# Step-by-step redesign of a nanobody against a NifU family protein

The target is a bacterial NifU family protein, possibly one domain of it, with this sequence: MSIEDEKLFDEVKKVIEREIRPIIEADGGRIMLRKVDSGVVYVSLSGACAGCPGAVMTLRGGVERILKMRIKEVKAVKLA

The starting binder is a nanobody: EVQLVESGGGLVQAGGSLRLSCVASGITLSTAAIAWYRQPPGNERDWVATIYRGGSDYADSVKGRFTVSRDNAKNTLYLQMNSLEPEDTATYYCWDFFNNIWGQGTLVTVSS

Structures and binding changes alike were computed, the latter by a model that judges predicted interfaces; nothing was measured. Residues are numbered sequentially along each chain, not by an antibody scheme.

1. Due to Y52A + G55R + D57E + Y58Q, all in CDR2, the interaction was predicted to be reinforced, and this version became the parent. In the starting design, the binder's Y52 packed on the target's P22 and A26, G55 had no steady contact, and D57 only grazed P22. Afterwards A52 made just slight contact, but R55 packed on P22 and A26 and formed a salt bridge with E25, while E57 packed on P22. Position 58 kept its backbone H-bond to R18 with either side chain. The new charge pair with E25 probably helped, though the four mutations were not separated.

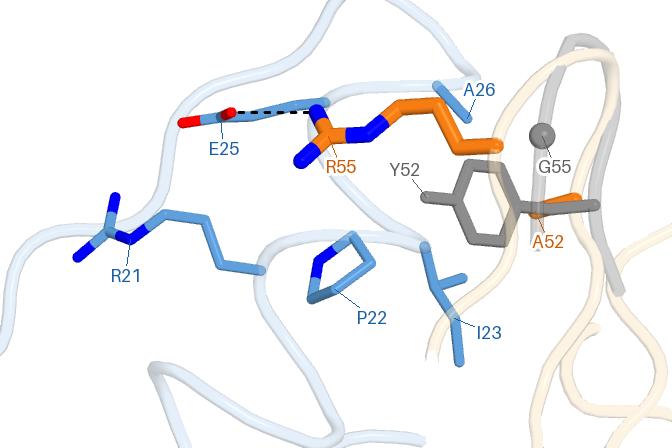
Close-up of Y52A and G55R, with the old side chains gray, the new ones orange and the target's residues, including P22, E25 and A26, blue. Each close-up shows one of several predicted models, with close polar atoms joined by dashes; the text follows the consensus of the predictions, so the two can differ.

2. E57D + F98R + N100R, when placed in the parent, was predicted to shift binding to the target unfavorably, and by a large margin. The parent was kept. There, the binder's E57 packed on the target's P22, F98 in CDR3 packed on D27, and N100 made an H-bond to R65 and packed against it. The variant had no reliable modelled pose, so its own contacts cannot be described. One likely problem is that N100R sets a positive charge near the target's R65, where like charges repel.

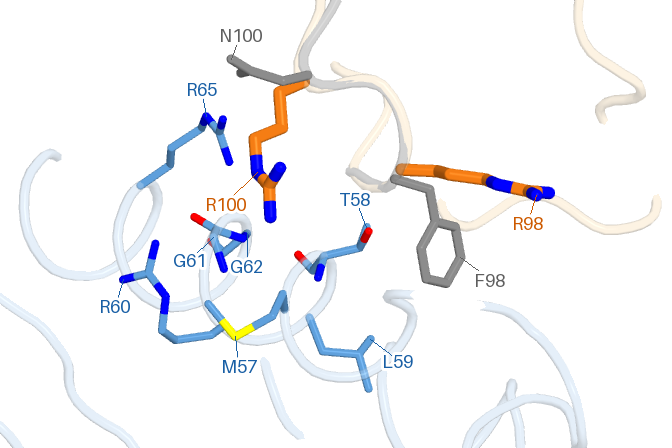
Close-up of F98R and N100R laid onto the earlier design's pose, with the target's T58, L59 and R65 among the residues drawn.

3. If the binder is given T50F + E57N + F98L + N100D, it will likely bind the target much worse, so the parent stayed as it was. In the parent, the binder's T50 packed on the target's I23, E57 on P22 and F98 on D27, while N100 bonded to and packed on R65. None of these contacts could be traced in the variant, whose placement was unresolved. Leucine is smaller than phenylalanine and has no aromatic ring, which may have weakened the CDR3 contact, but the shares of the four mutations are unknown.

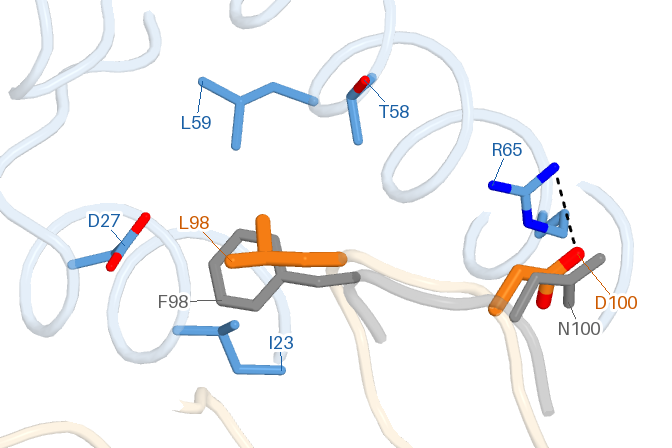
Close-up of F98L and N100D, with the target's D27, T58, L59 and R65 among the residues drawn.

4. Logged: A33R + R55K + F97W. Affinity for the target: predicted to have worsened greatly, with the parent retained. The binder's A33, in CDR1, had packed on the target's I23. R55 had packed on P22 and A26 and paired with E25, and F97 in CDR3 had packed on I23, L59, G62 and I66. The model did not settle on a binding pose for the variant. A33R probably counted against it, since it brings a large, charged side chain to a spot where a small nonpolar one had met an isoleucine.

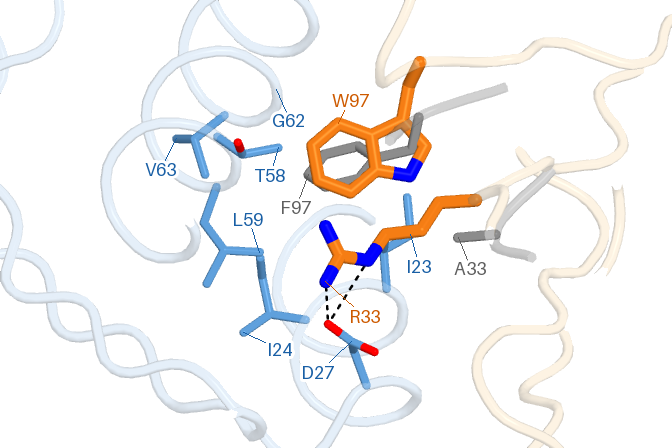
Close-up of F97W and A33R, with the target's I23, L59 and G62 among the residues drawn.

5. Due to G54V, the interaction was predicted to be strongly reinforced, and V54 was carried into the new parent. As the only mutation in this step, it can be credited with the change. The binder's G54, in CDR2, had no steady contact with the target. V54 packed on D27 and G28 and formed a backbone-to-backbone H-bond with A26. Elsewhere, Y37 now packed on E19, W47 on P22, and R45 gained a backbone H-bond to R70. In exchange, A33 lost its contact with I23, W47 its contact with R18, and R53 its side-chain H-bond to the backbone of A26. Valine offers a nonpolar side chain that glycine lacks, which probably accounts for part of the gain.

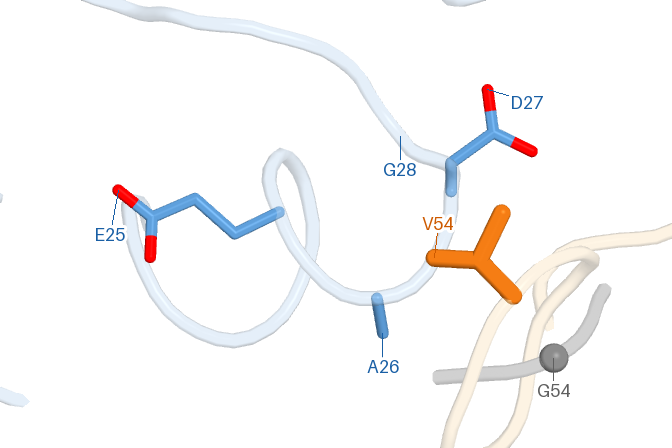
Close-up of G54V, with the old binder laid onto the new pose and the target's E25, A26, D27 and G28 drawn.

6. T50R + V54A + R55K + W95R, when placed in the parent, was predicted to shift binding to the target very unfavorably. The parent did not change. In it, the binder's T50 packed on the target's I23, V54 held its contacts with A26, D27 and G28, and W95 in CDR3 packed on R65 and I66. R55 packed on E25 and A26, kept its salt bridge with E25, and shared a backbone-to-backbone H-bond with A26. No dependable pose emerged for the variant. W95R exchanges an aromatic side chain for a positive charge beside the target's R65, a likely source of repulsion.

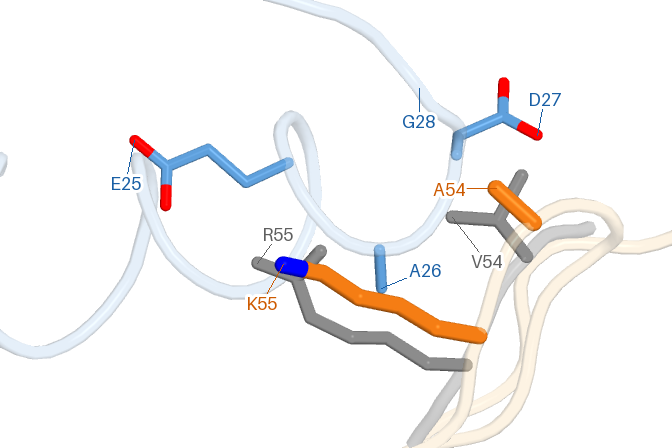
Close-up of V54A and R55K, with the target's E25, A26, D27 and G28 drawn.

7. If the binder is given F97H, it will likely bind the target far worse, and F97 was therefore kept. This was a single mutation, so the predicted loss belongs to it. The binder's F97 sat in CDR3 and packed on the target's I23, I24, L59, G62 and I66, a largely nonpolar group. The histidine variant could not be placed with any certainty. Histidine is smaller and more polar than phenylalanine, which probably suits these neighbors less well.

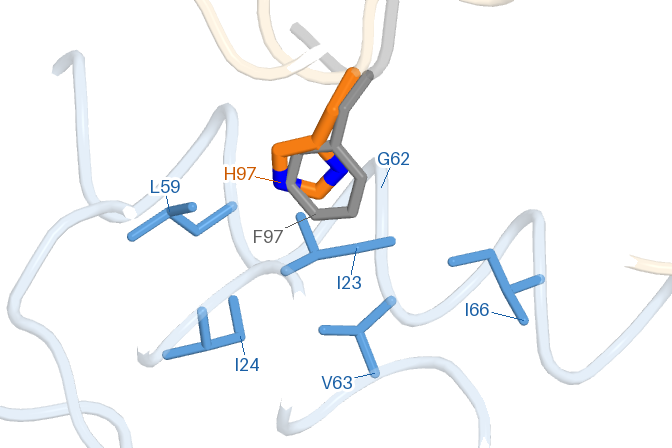
Close-up of F97H, with the target's I23, I24, L59, G62 and I66 among the residues drawn.

8. Logged: T50P + A52T + E57T + F98W. Affinity for the target: predicted to have worsened by a wide margin, leaving the parent in place. Before the change, the binder's T50 packed on the target's I23, A52 on A26 and D27, and E57 on P22. F98 packed on D27, T58 and L59. The variant's pose was too uncertain to show which contacts survived. Tryptophan is aromatic like phenylalanine but bulkier, so it may not have fitted at position 98; the three CDR2 mutations could equally have been responsible.

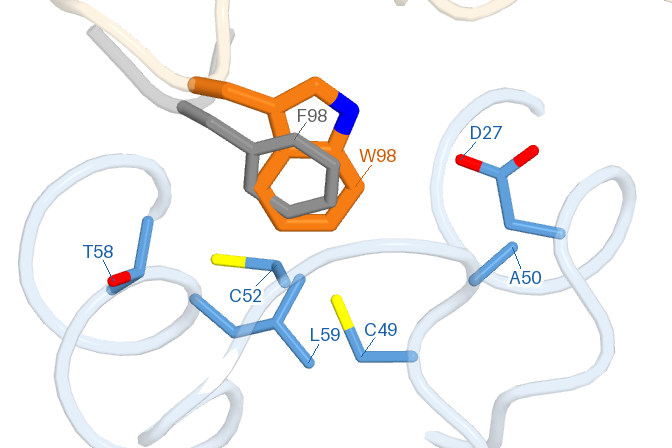
Close-up of F98W, with the target's D27, T58 and L59 among the residues drawn.

9. Due to R53W, the interaction was predicted to be severely undermined, so R53 remained in the parent. Again a single mutation carried the whole effect. In CDR2, the binder's R53 formed a salt bridge with the target's D27 and a backbone-to-backbone H-bond with A26. The tryptophan variant gave no trustworthy pose. Tryptophan is uncharged and cannot replace the salt bridge, which is the probable reason for the loss.

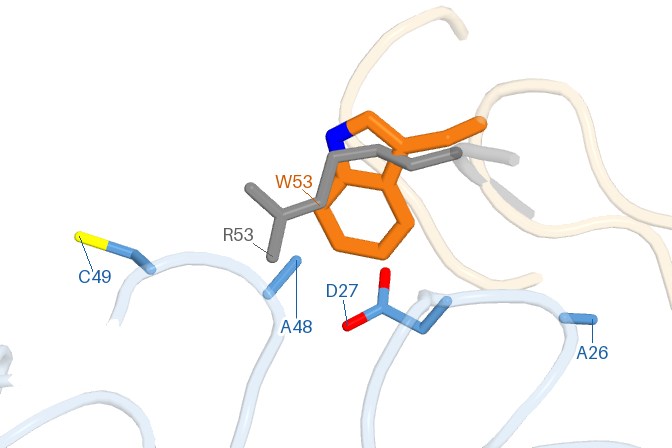
Close-up of R53W laid onto the earlier design's pose, with the target's A26, D27, A48 and C49 drawn.

10. V54D + R55G + E57D + F98R, when placed in the parent, was predicted to shift binding to the target heavily in the unfavorable direction. None of the four was carried forward. They replaced the binder's V54, which contacted the target's A26, D27 and G28; R55, which was paired with E25; E57, which packed on P22; and F98, which packed on D27, T58 and L59. The modelled position of the variant was unclear. Aspartate at position 54 would bring a negative charge close to the target's D27, and repulsion there is a reasonable suspicion.

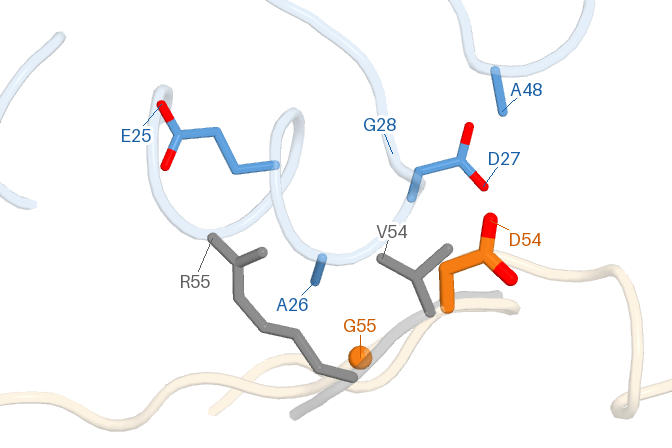
Close-up of V54D and R55G laid onto the earlier design's pose, with the target's E25, A26, D27 and G28 among the residues drawn.

11. If the binder is given R55D + E57D + F98I + N100I, it will likely bind the target far less well, and the parent again stood. The binder's R55 had been joined to the target's E25 by a salt bridge and to A26 through the backbone. E57 had packed on P22, F98 on D27, T58 and L59, and N100 on R65. The model offered no firm pose to compare. R55D reverses the charge facing E25, so attraction would probably give way to repulsion, although the other three mutations may also have contributed.

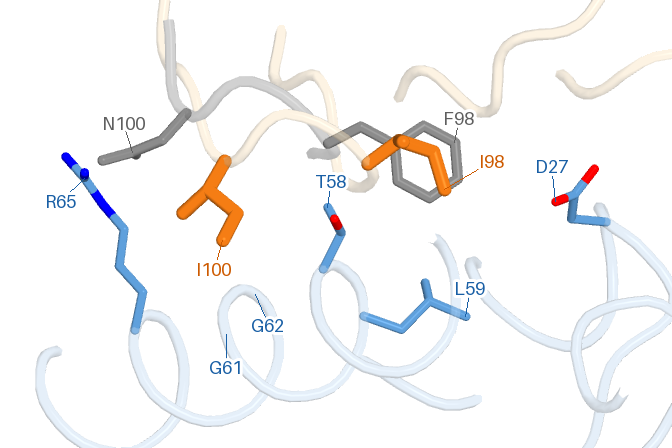
Close-up of F98I and N100I, with the target's D27, T58, L59 and R65 among the residues drawn.

12. Logged: A52Y + E57T + N100D. Affinity for the target: predicted to have worsened substantially, so the parent was unchanged. This time a pose was available, and it had shifted. The binder's Y52 kept contact with the target's D27 but exchanged A26 for L59. T57 packed on A26 instead of P22. D100 left R65, packed on I66 and formed a salt bridge with R70. A33 regained I23, E44 paired with R18, and Y37 made a side-chain H-bond to the backbone of R18 while losing its contacts with E19 and M69. With two salt bridges gained, the contacts alone do not explain so large a predicted loss.

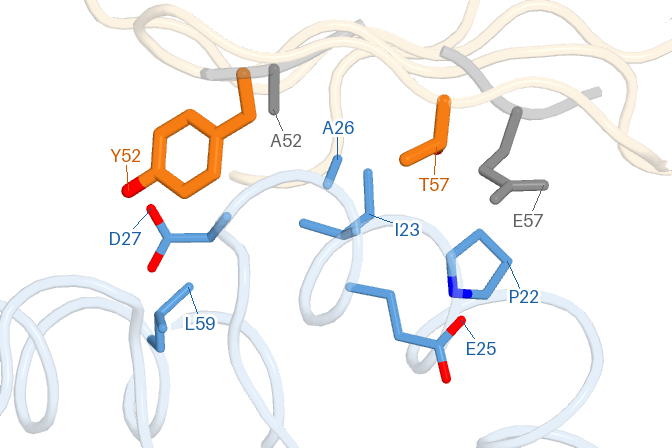
Close-up of A52Y and E57T, with the target's P22, A26, D27 and L59 among the residues drawn.

13. Due to T50N + R55Y + F97L, the interaction was predicted to be badly undermined, and the parent was retained. The binder's T50 had packed on the target's I23, R55 had paired with E25, and F97 had covered I23, I24, L59, G62 and I66. The variant did not yield a pose that could be relied on. Leucine is nonpolar but smaller than phenylalanine and not aromatic, so it probably filled this site less fully. Losing the charge at position 55 may have mattered as well.

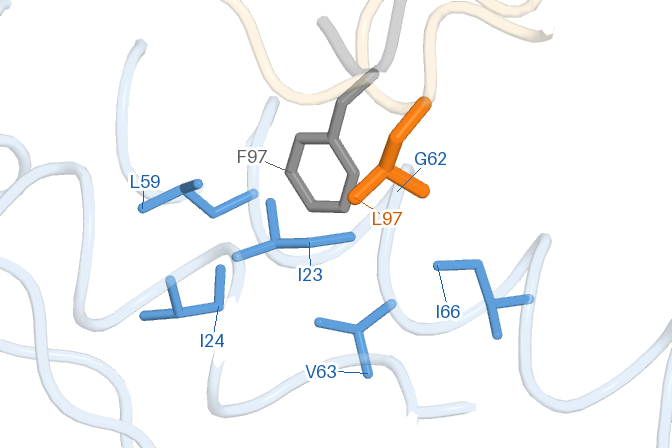
Close-up of F97L, with the target's I23, I24, L59, G62 and I66 among the residues drawn.

14. T50V + Q58Y + F97Y, when placed in the parent, was predicted to shift binding to the target favorably, and all three entered the new parent. The binder's V50 packed on the target's I23 just as T50 had. Position 58 had no steady contact before or after, and Q58Y simply restored the starting residue. Y97 still packed on I23, L59 and G62, lost I24 and I66, and gained side-chain H-bonds to the backbone of L59 and V63. Tyrosine keeps the aromatic ring and adds a polar hydroxyl, a likely contributor, though T50V was not tested apart from it.

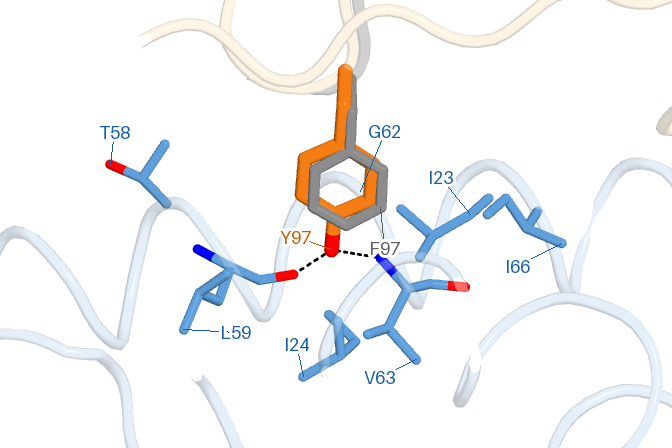
Close-up of F97Y, with the target's I23, L59, G62 and V63 among the residues drawn.

15. If the binder is given R53K + R55T + N100Y, it will likely bind the target far worse, so the parent kept both arginines and N100. In the parent, the binder's R53 paired with the target's D27 and R55 with E25; both also shared backbone-to-backbone H-bonds with A26. N100 packed on R65. The variant's pose was left unresolved. Threonine carries no charge and cannot form the salt bridge with E25, which may explain some of the loss.

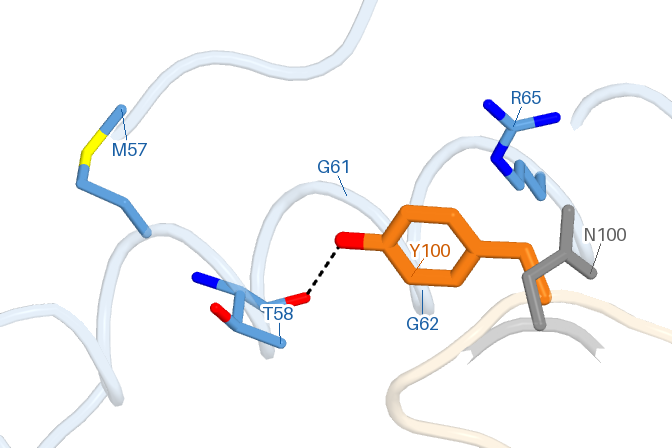
Close-up of N100Y, with the target's T58, G61, G62 and R65 among the residues drawn.

16. Logged: R55K + F98T + N100Q. Affinity for the target: predicted to have worsened markedly, and the parent was not replaced. Here the contacts could be followed. The binder's K55 kept its backbone H-bond and packing with the target's A26 but lost the salt bridge and packing with E25. T98 touched only T58, giving up D27 and L59. Q100 exchanged its packing on R65 for a side-chain H-bond to the backbone of G61. A33 gained D27, and Y97 gained I24 and I66. Threonine is much smaller than phenylalanine, which fits the thinner contact at position 98, but the predicted loss cannot be divided among the three.

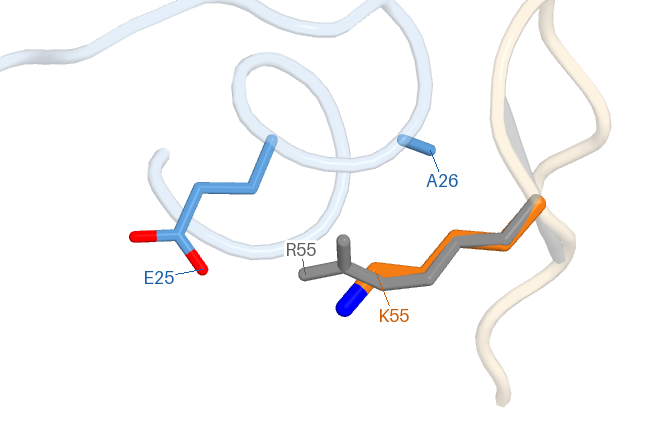
Close-up of R55K, with the target's E25 and A26 drawn.

17. Due to R53G + R55K + Y97F + F98L, the interaction was predicted to be profoundly undermined, so the parent remained. The binder's R53 and R55 had paired with the target's D27 and E25, Y97 had bonded through its side chain to the backbone of L59 and V63, and F98 had packed on D27, T58 and L59. No convincing pose was found for the variant. Glycine has no side chain with which to keep the salt bridge to D27, a probable part of the loss. Phenylalanine at position 97 had served in earlier parents, so Y97F alone is a doubtful explanation.

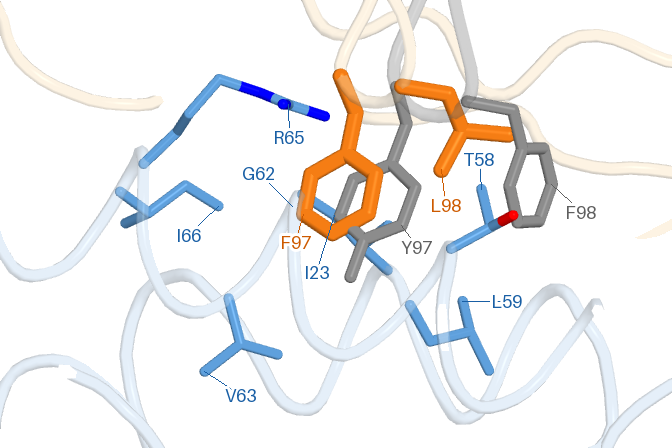
Close-up of Y97F and F98L, with the target's I23, T58, L59 and V63 among the residues drawn.

18. A52L + R55N + E57W, when placed in the parent, was predicted to shift binding to the target sharply in the unfavorable direction, and none was kept. The binder's A52 had packed on the target's A26 and D27, R55 had paired with E25, and E57 had packed on P22. The variant's arrangement on the target remained uncertain. Asparagine is polar but uncharged, so it cannot replace the salt bridge with E25; the two bulkier side chains beside it may also have been unwelcome.

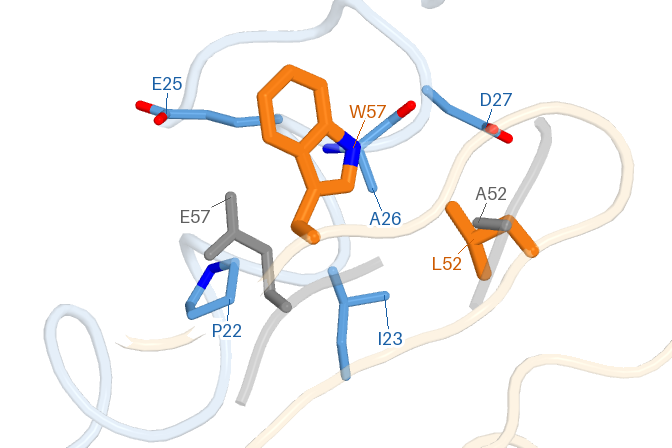
Close-up of E57W and A52L, with the target's P22, E25, A26 and D27 among the residues drawn.

The best design was the parent from step 14, predicted to bind far better than the starting nanobody. It differs from the start by T50V, Y52A, G54V, G55R, D57E and F97Y: EVQLVESGGGLVQAGGSLRLSCVASGITLSTAAIAWYRQPPGNERDWVAVIARVRSEYADSVKGRFTVSRDNAKNTLYLQMNSLEPEDTATYYCWDYFNNIWGQGTLVTVSS

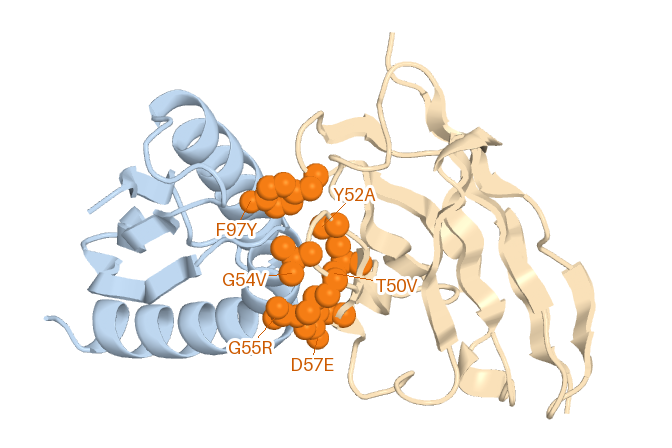
The whole final complex, with the target pale blue, the binder pale orange and the side chains that differ from the start shown as orange spheres.

What this target wants from a binder, as far as the predictions go, is a CDR2 that follows the stretch from P22 to G28 and a CDR3 that brings aromatic side chains to I23, L59 and their neighbors. The clearest evidence comes from the three mutations tested alone. They favor a small nonpolar valine over glycine at position 54, arginine over tryptophan at 53, and phenylalanine over histidine at 97.

Around those positions the support is weaker, because mutations came in groups. Arginine at 55 suits the acidic E25, and every replacement tried there, lysine included, belonged to a group predicted to do far worse. Lysine at 53 fared no better in its group, so positive charge alone may not be enough at either site. Position 97 appears to want a phenylalanine-sized aromatic ring, with tyrosine able to add H-bonds to the target's backbone. F98 and W95 are best left aromatic; W95 was challenged only once.

The predictions also favor a small alanine at 52, valine at 50 against I23, and glutamate at 57 against P22, each with the same caution. N100 is worth keeping, since none of its replacements came through, whatever their charge or size. Position 58 seems tolerant, having been tyrosine or glutamine in successive parents.

The changes to avoid are negative charge near D27 and E25, added positive charge near R65, and loss of the aromatic side chains in CDR3. New salt bridges elsewhere are no guarantee either: step 12 gained two and was still predicted to bind much worse.